The target is the chemotaxis-related protein WspB from Burkholderiaceae.

Target sequence: MLFLVFELDGERYALDAREIVRVLPLQPVRAFAGTPPFIAGVIDHEGAPVPVVDMAQLALGRPAHRLMSTRLVLVNDRADPRASQPRRLALLLECATRTQSFAPGDFAEGGIATPEARWLGPVARDALGFVQWVKVDQLLDARVRALLFPDPPSWQGGEDGNAHPTPMGRAS

Starting minibinder: NKKEALPDSEDFKAFIQYLENNGYTEFAEEFKKVAGNKDAFIKLFDKLLSSLSDEDDEERLYFLLMKADFEIFFQQ

Here is the predicted structure of the unmutated complex.
């Protein structure tokens, strides 16, 4: 199995290549108010907004370093039961420049899983030490998904007298 | 008119050597021909990626990383 390997403060993490849609260089991220600190914001990818998860912020409580080796890695999150298709996330990953293969049996349970870090999957070992598998479908809980992927808003007339949205017609 | 010619970079030479060593010799020649043209070079990566089968996960990820590295090169 092939993995993208990234590093946070010298600790190595592995992202399954089958979950990766695209690897992007850094680009500006628009802030997204009212989200947890590990949601860095939103990028525009091919005309669609894609939320950005700062993995250094999630794992270590600090912003990711924005270096030449830092990448935005587009992945599919399949955990949302409301979606007929996978939700797209961009993972902001430090040192995301190497790949490594592991056999399926090289990964073992890491022992202790905390409720706050369910995204920490099984662990493999090589000559350099440990590599931790990242479970993409465990990165976000249901509350965060609802913030990032809300249902379409509904509105009614009120004190401000709003009308139903009227789409622009094709009429000239 | 700058001398940032991609063909002289170590990253490009390593990429061409990888293609030649891994059975992508026709693509290696195509990349050499378009190395002076950013848009043609990046479009050729999309052609390379489209030529891979769904079972070529190792090659696909490797080429995605290489494409991102060359996109960064062109931004400088």
């Amino acid at each position: 199995m092939l993995f993208l390997v990234f590093e946070l403060d010298g600790e190595r993490y592995a992202l399954d290549a089958r979950e990766i849609v695209r690897v992007l260089p850094l680009q500006p991220v628009r802030a997204f108010a009212g989200t947890p600190p590990f949601i860095a914001g939103v990028i525009d990818h091919e005309g669609a907004p894609v939320p950005v998860v700062d993995m250094a912020q999630l794992a270590l409580g600090r912003p990711a370093h924005r270096l030449m080796s830092t990448r935005l890695v587009l992945v599919n999150d399949r955990a949302d039961p409301r979606a007929s298709q996978p939700r797209r996330l961009a993972l902001l990953l430090e040192c995301a420049t190497r790949t490594q293969s592991f056999a399926p049996g090289d990964f073992a349970e890491g022992g202790i899983a905390t409720p706050e870090a369910r995204w920490l999957g099984p662990v493999a070992r090589d000559a350099l030490g440990f590599v931790q598998w990242v479970k993409v479908d465990q990165l976000l809980d249901a509350r965060v998904r609802a913030l990032l992927f809300p249902d379409p808003p509904s509105w009614q007339g009120g004190e401000d007298g709003n009308a139903h949205p009227t789409p622009m017609g094709r009429a000239s | 008119n700058k001398k940032e010619a991609l063909p002289d970079s170590e990253d490009f030479k390593a990429f061409i050597q990888y293609l030649e060593n891994n059975g992508y010799t026709e693509f290696a020649e195509e990349f050499k021909k378009v190395a002076g043209n950013k848009d043609a070079f990046i479009k050729l990566f999309d052609k390379l990626l489209s030529s891979l089968s769904d079972e070529d996960d190792e090659e696909r990820l490797y080429f995605l990383l290489m494409k991102a590295d060359f996109e960064i090169f062109f931004q400088q």

Every structure and effect described here comes from a computer model's assessment of the interface, not from measurement.

Round 1. What does Glu58Asp + Leu65Val + Ile72Ser do to the binder? All three positions lie in its fourth helix: Glu58 rests on the target's Leu2, Leu65 on its Leu4 and Val23, and Ile72 on its Pro25 and Met68.

Prediction: The modelled interface deteriorates sharply, with no reliable placement of the binder. Each replacement is shorter, so lost packing is a plausible cause, though no single edit can be blamed. The starting design remains the baseline, the best design so far.

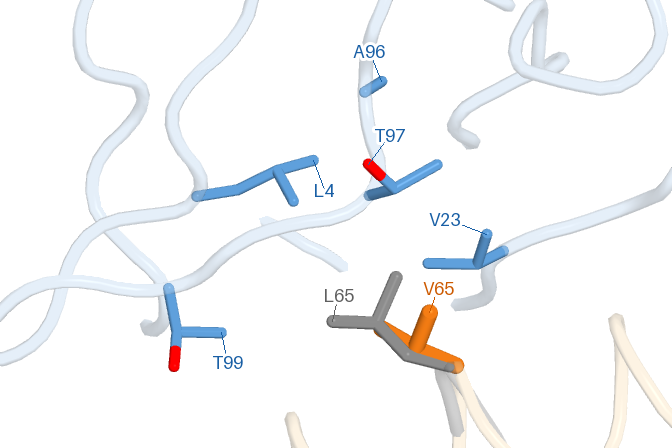
Leu65Val overlaid on the earlier pose near target Leu4 and Val23, with the old side chain gray, the new one orange and target residues blue. Only one of the repeated predictions is pictured each time, with dashes for its possible hydrogen bonds; the discussion ignores those that don't recur across predictions.

Round 2. What about Ile72Asn alone, at the binder's contact with target Pro25 and Met68?

Prediction: The modelled interface deteriorates, and the binding position becomes uncertain. A polar amide probably suits these nonpolar partners less well than isoleucine, which stays.

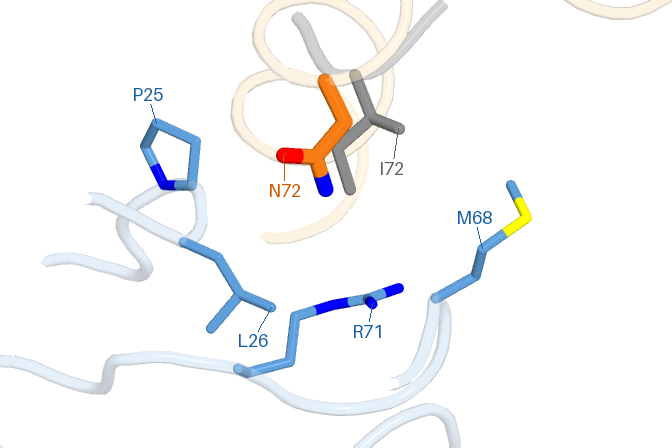
Ile72Asn beside target Pro25, Leu26, Met68 and Arg71.

Round 3. How does Arg60Ser + Asp69Arg fare? In helix 4, Arg60 grazes target Val21, and Asp69 forms a salt bridge with target Arg71.

Prediction: The pair is dropped, as the modelled interface deteriorates and yields no dependable pose. Asp69Arg would turn attraction into repulsion, although losing Arg60 may also matter.

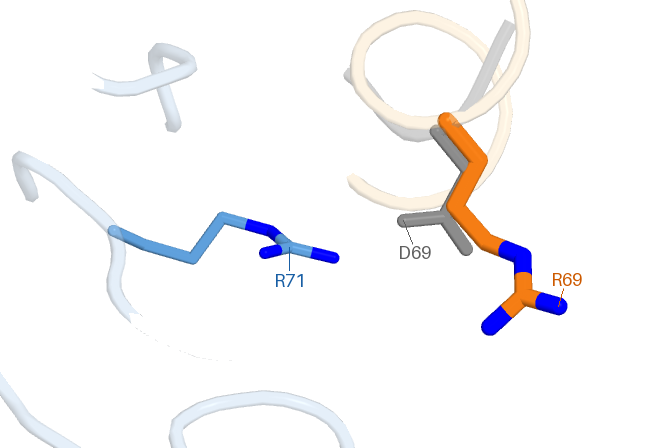
Asp69Arg overlaid on the earlier pose beside target Arg71.

Round 4. What follows from Phe31Val + Asp57Gln? Phe31, in helix 2, has no consistent target contact, while Asp57, in helix 4, brushes target Leu2 and Arg18.

Prediction: The modelled interface improves, and both edits enter the baseline. Val31 also stays off the target, and Gln57 lightly touches its Leu2, Ala17 and Arg18. Such small contact changes do not explain the gain or show which edit supplies it.

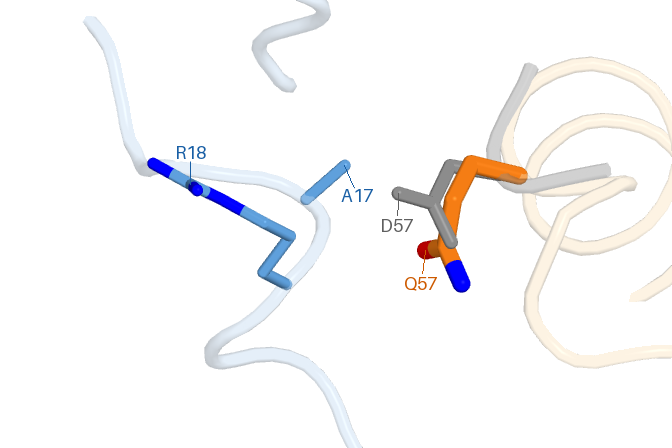
Asp57Gln beside target Ala17 and Arg18.

Round 5. What happens with Arg60Asp + Gln75Phe? In this baseline, Arg60 hydrogen-bonds to the backbone of target Ile20 and Val21, and Gln75, at the end of helix 4, skims target Pro25 and Leu26.

Prediction: A large deterioration leaves the modelled interface unresolved, and neither edit is kept. Aspartate cannot donate hydrogen bonds to backbone carbonyls as arginine can, which may contribute, but the phenylalanine's part is unknown.

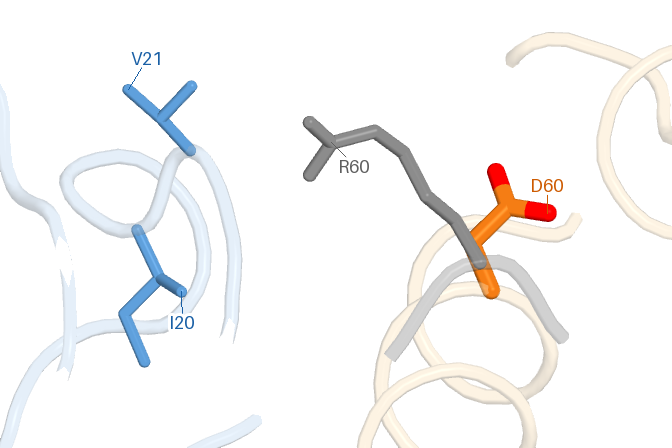
Arg60Asp beside target Ile20 and Val21.

Round 6. What is the effect of Leu61Phe? This helix 4 leucine nestles against Leu2 and Thr99 on the target's strands.

Prediction: The modelled interface deteriorates severely, with no trustworthy pose. Both side chains are hydrophobic, so the likely problem is shape: a rigid ring may not fit where leucine does. Leu61 stays.

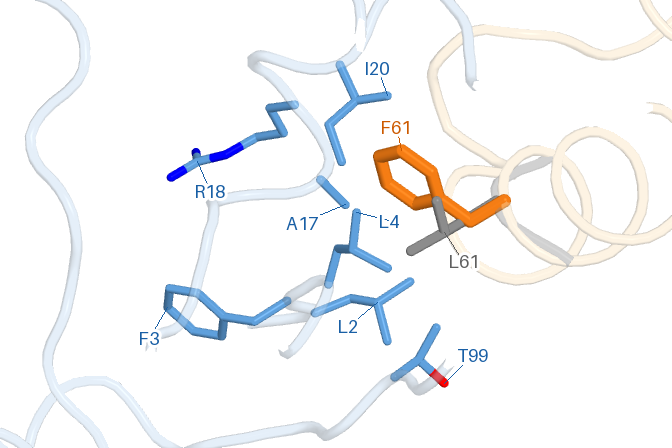
Leu61Phe overlaid on the earlier pose among target Leu2, Leu4, Ala17 and Thr99.

Round 7. Where does Glu58Phe + Leu65His + Gln75Asn lead? Glu58 lies against target Leu2, Leu65 covers target Leu4 and Val23, and Gln75 just reaches target Pro25 and Leu26.

Prediction: The modelled interface deteriorates greatly, the binder has no settled position, and the set is discarded. Polar histidine may suit the hydrophobic patch poorly, but as in round 1, positions 58 and 65 change together and cannot be judged separately.

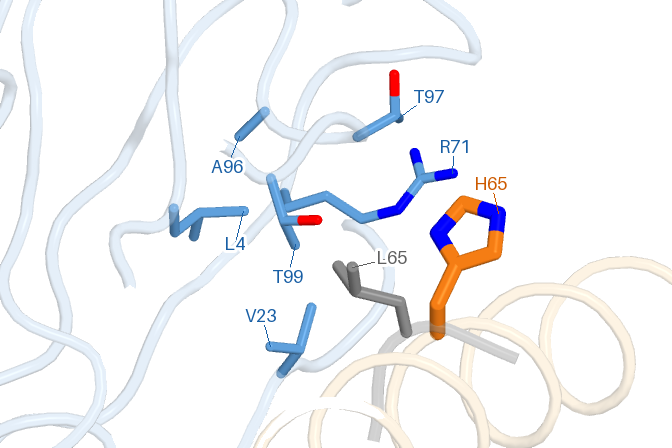
Leu65His overlaid on the earlier pose near target Leu4, Val23 and Arg71.

Round 8. How does the design respond to Ile72Lys? Ile72 currently sits against target Pro25 and Arg71.

Prediction: With lysine, the modelled interface deteriorates steeply and its geometry is uncertain, so isoleucine is retained. As with asparagine, nonpolar packing is probably lost, and a positive charge near target Arg71 may add to the cost.

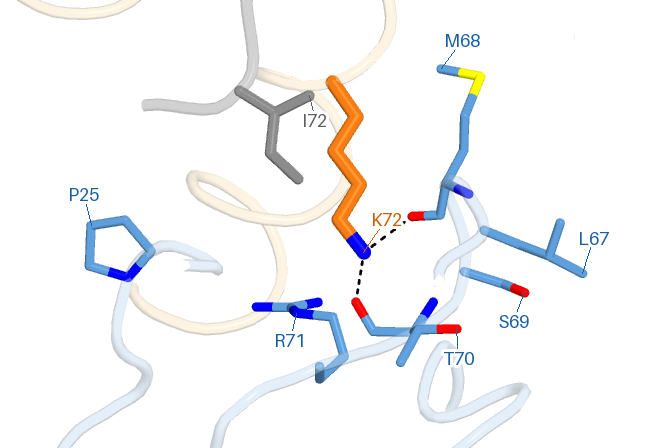
Ile72Lys beside target Pro25, Met68 and Arg71.

Round 9. What does Lys67Gln change? In helix 4, Lys67 holds its positive charge near the target's Arg22.

Prediction: The modelled interface improves, and Gln67 joins the baseline. The glutamine hydrogen-bonds to Arg22 and lies against it, while binder Glu71 gains a salt bridge to the same arginine. Replacing repulsion with a neutral hydrogen-bonding partner seems to outweigh the loss of binder Arg60's bond to the target's Val21 backbone.

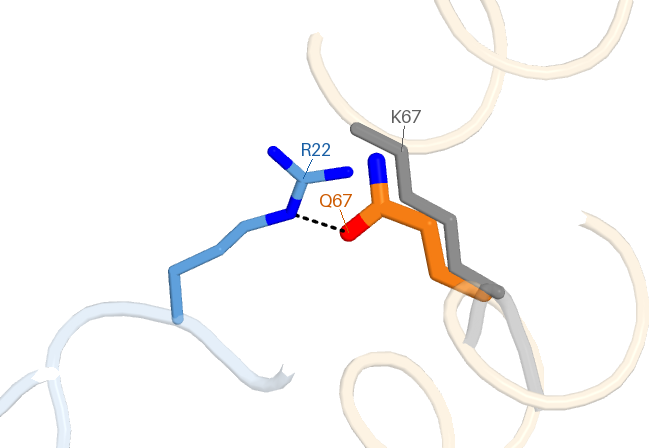
Lys67Gln beside target Arg22.

Round 10. What comes of Gln75Met, where the binder's glutamine makes only glancing contact with target Pro25?

Prediction: The modelled interface is essentially unchanged. Methionine packs more fully against Pro25, but extra contact at the helix end apparently adds little. The baseline keeps Gln75.

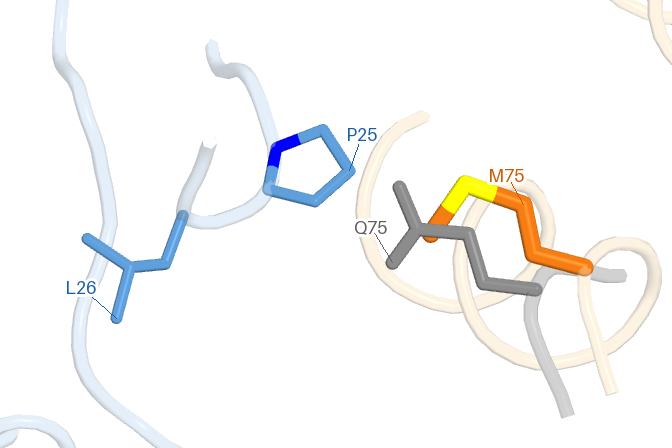
Gln75Met beside target Pro25 and Leu26.

Round 11. What results from Gln57Glu + Arg60Ala + Glu71Met? Gln57 now leans on target Arg18, and Arg60 bonds to the target's Ile20 backbone. Glu71, also in helix 4, pairs with target Arg22 and touches target Pro25.

Prediction: The modelled interface deteriorates heavily, with no credible pose, and the baseline stands. Alanine cannot keep the hydrogen bond, nor methionine the salt bridge. Either loss could matter, and Gln57Glu cannot be assessed separately.

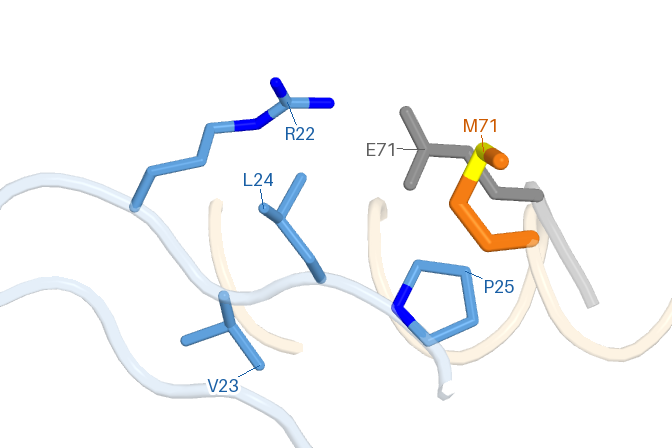
Glu71Met overlaid on the earlier pose near target Arg22 and Pro25.

Round 12. What about Ala14Glu, at a helix 1 position with no lasting target contact?

Prediction: The edit is carried forward, because the modelled interface improves. Glu14 makes no lasting contact either, so contacts offer no explanation. An effect on the binder's own fold or overall charge is possible.

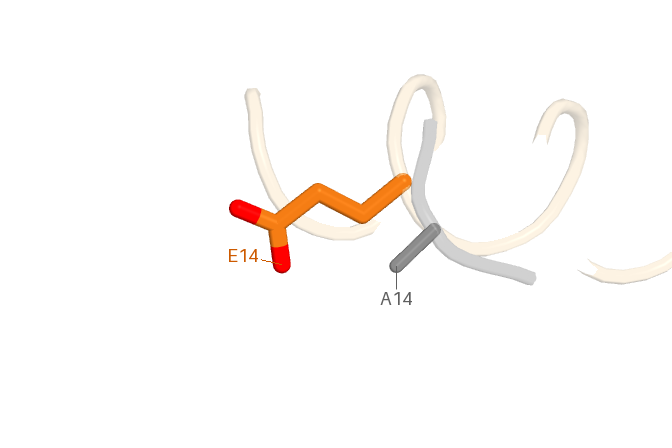
Ala14Glu, with no target residue close enough to draw.

Round 13. How does Leu49Ile + Glu55Asp + Met66Arg play out? These binder residues lie in helix 3, a loop and helix 4, respectively, and none steadily touches the target.

Prediction: The modelled interface improves, and all three join the baseline. The new side chains also stay off the target, but Asp46, in binder helix 3, gains a salt bridge with target Arg22. A small shift in the helices might be responsible, though no one edit can take the credit.

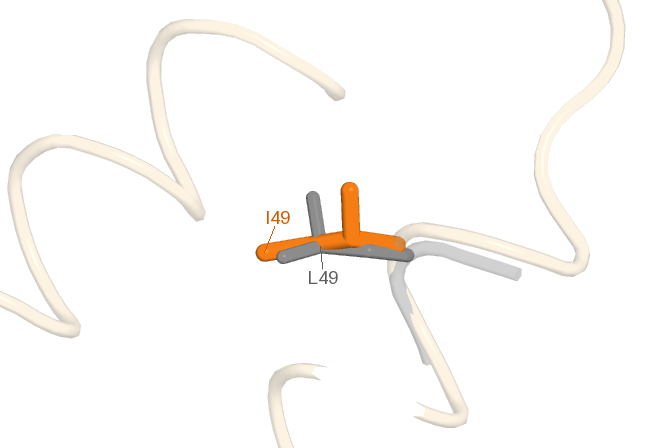
Leu49Ile, with no target residue near enough to show.

Round 14. What does Phe73Tyr do at a helix 4 position without regular target contact?

Prediction: The modelled interface holds about level, and Phe73 stays. Tyrosine finds no regular partner on the target either, so its added hydroxyl seems to offer nothing.

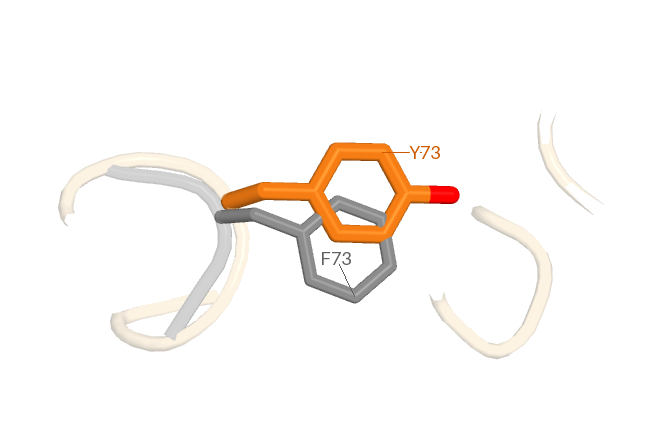
Phe73Tyr, with no target residue in drawing range.

Round 15. What happens with Gln17Ala + Asp39Lys + Ile72Gly? Gln17, in helix 1, and Asp39, in helix 3, make no sustained target contact, while Ile72 rests on target Pro25.

Prediction: The modelled interface deteriorates, so the set is not adopted. The new residues at 17 and 39 remain off the target, and Gly72 hardly reaches Pro25. Binder Gln75 loses its packing on that proline, and binder Asp46 loses both its bridge to target Arg22 and its unfavorable closeness to target Glu46. Removing isoleucine fits the earlier losses at 72, though the other edits may contribute.

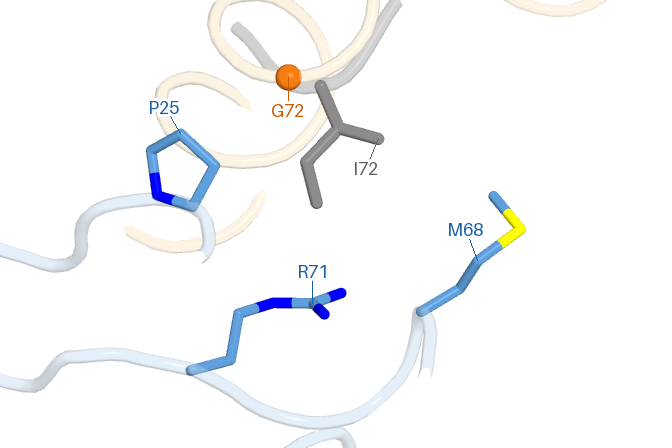
Ile72Gly beside target Pro25, Met68 and Arg71.

Round 16. What is the effect of Leu48Gln + Glu58Lys + Gln75Met? Leu48, in helix 3, has no steady target partner, Glu58 lies on target Leu2, and Gln75 now sits against target Pro25.

Prediction: The modelled interface deteriorates drastically, no clear pose emerges, and the edits are left behind. Gln75Met alone was neutral earlier, so suspicion falls on the other two. Glutamine at 48 might disturb the binder's fold, or the charge reversal at 58 might be unwelcome.

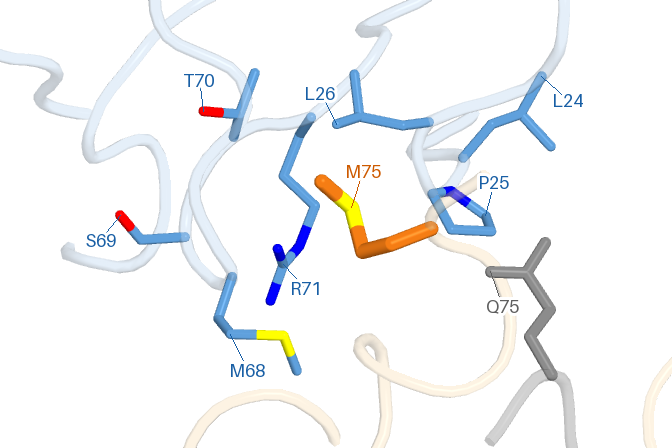
Gln75Met overlaid on the earlier pose near target Pro25, Leu26 and Met68.

The best design is the baseline from round 13, carrying Ala14Glu + Phe31Val + Leu49Ile + Glu55Asp + Asp57Gln + Met66Arg + Lys67Gln. Its interface is confidently modelled and predicted to be far better than the starting one.

Final sequence: NKKEALPDSEDFKEFIQYLENNGYTEFAEEVKKVAGNKDAFIKLFDKLISSLSDDDQEERLYFLLRQADFEIFFQQ

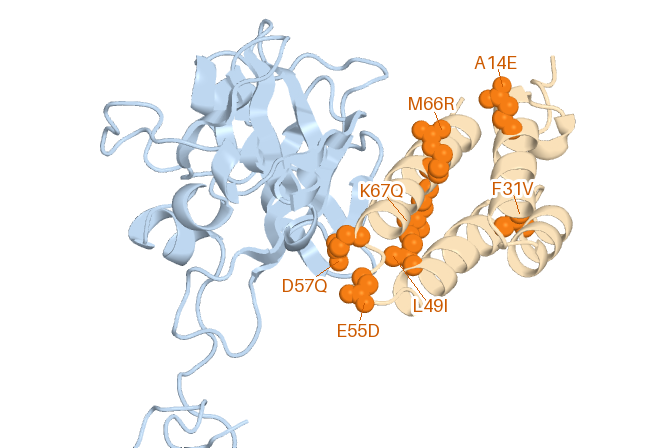
The whole final complex, with the target pale blue, the binder pale orange and side chains that differ from the start as orange spheres.

The predictions favor a binder whose fourth helix lays aliphatic side chains along the target: Leu61 on Leu2 and Thr99, Leu65 on Leu4 and Val23, Ala68 on Val23, and Ile72 on Pro25. Around the target's Arg22, they favor neutral or acidic partners, namely binder Gln67, Glu71 and Asp46.

They also support keeping binder Asp69 opposite target Arg71, Arg60 at the target's Ile20 backbone and Glu58 against target Leu2, although these positions were only changed alongside others. Binder position 75 tolerates glutamine or methionine, and edits away from the contact surface can help. The clearest things to avoid in the binder are a bulky ring at 61, a polar or charged residue at 72, and positive charge facing the target's arginines.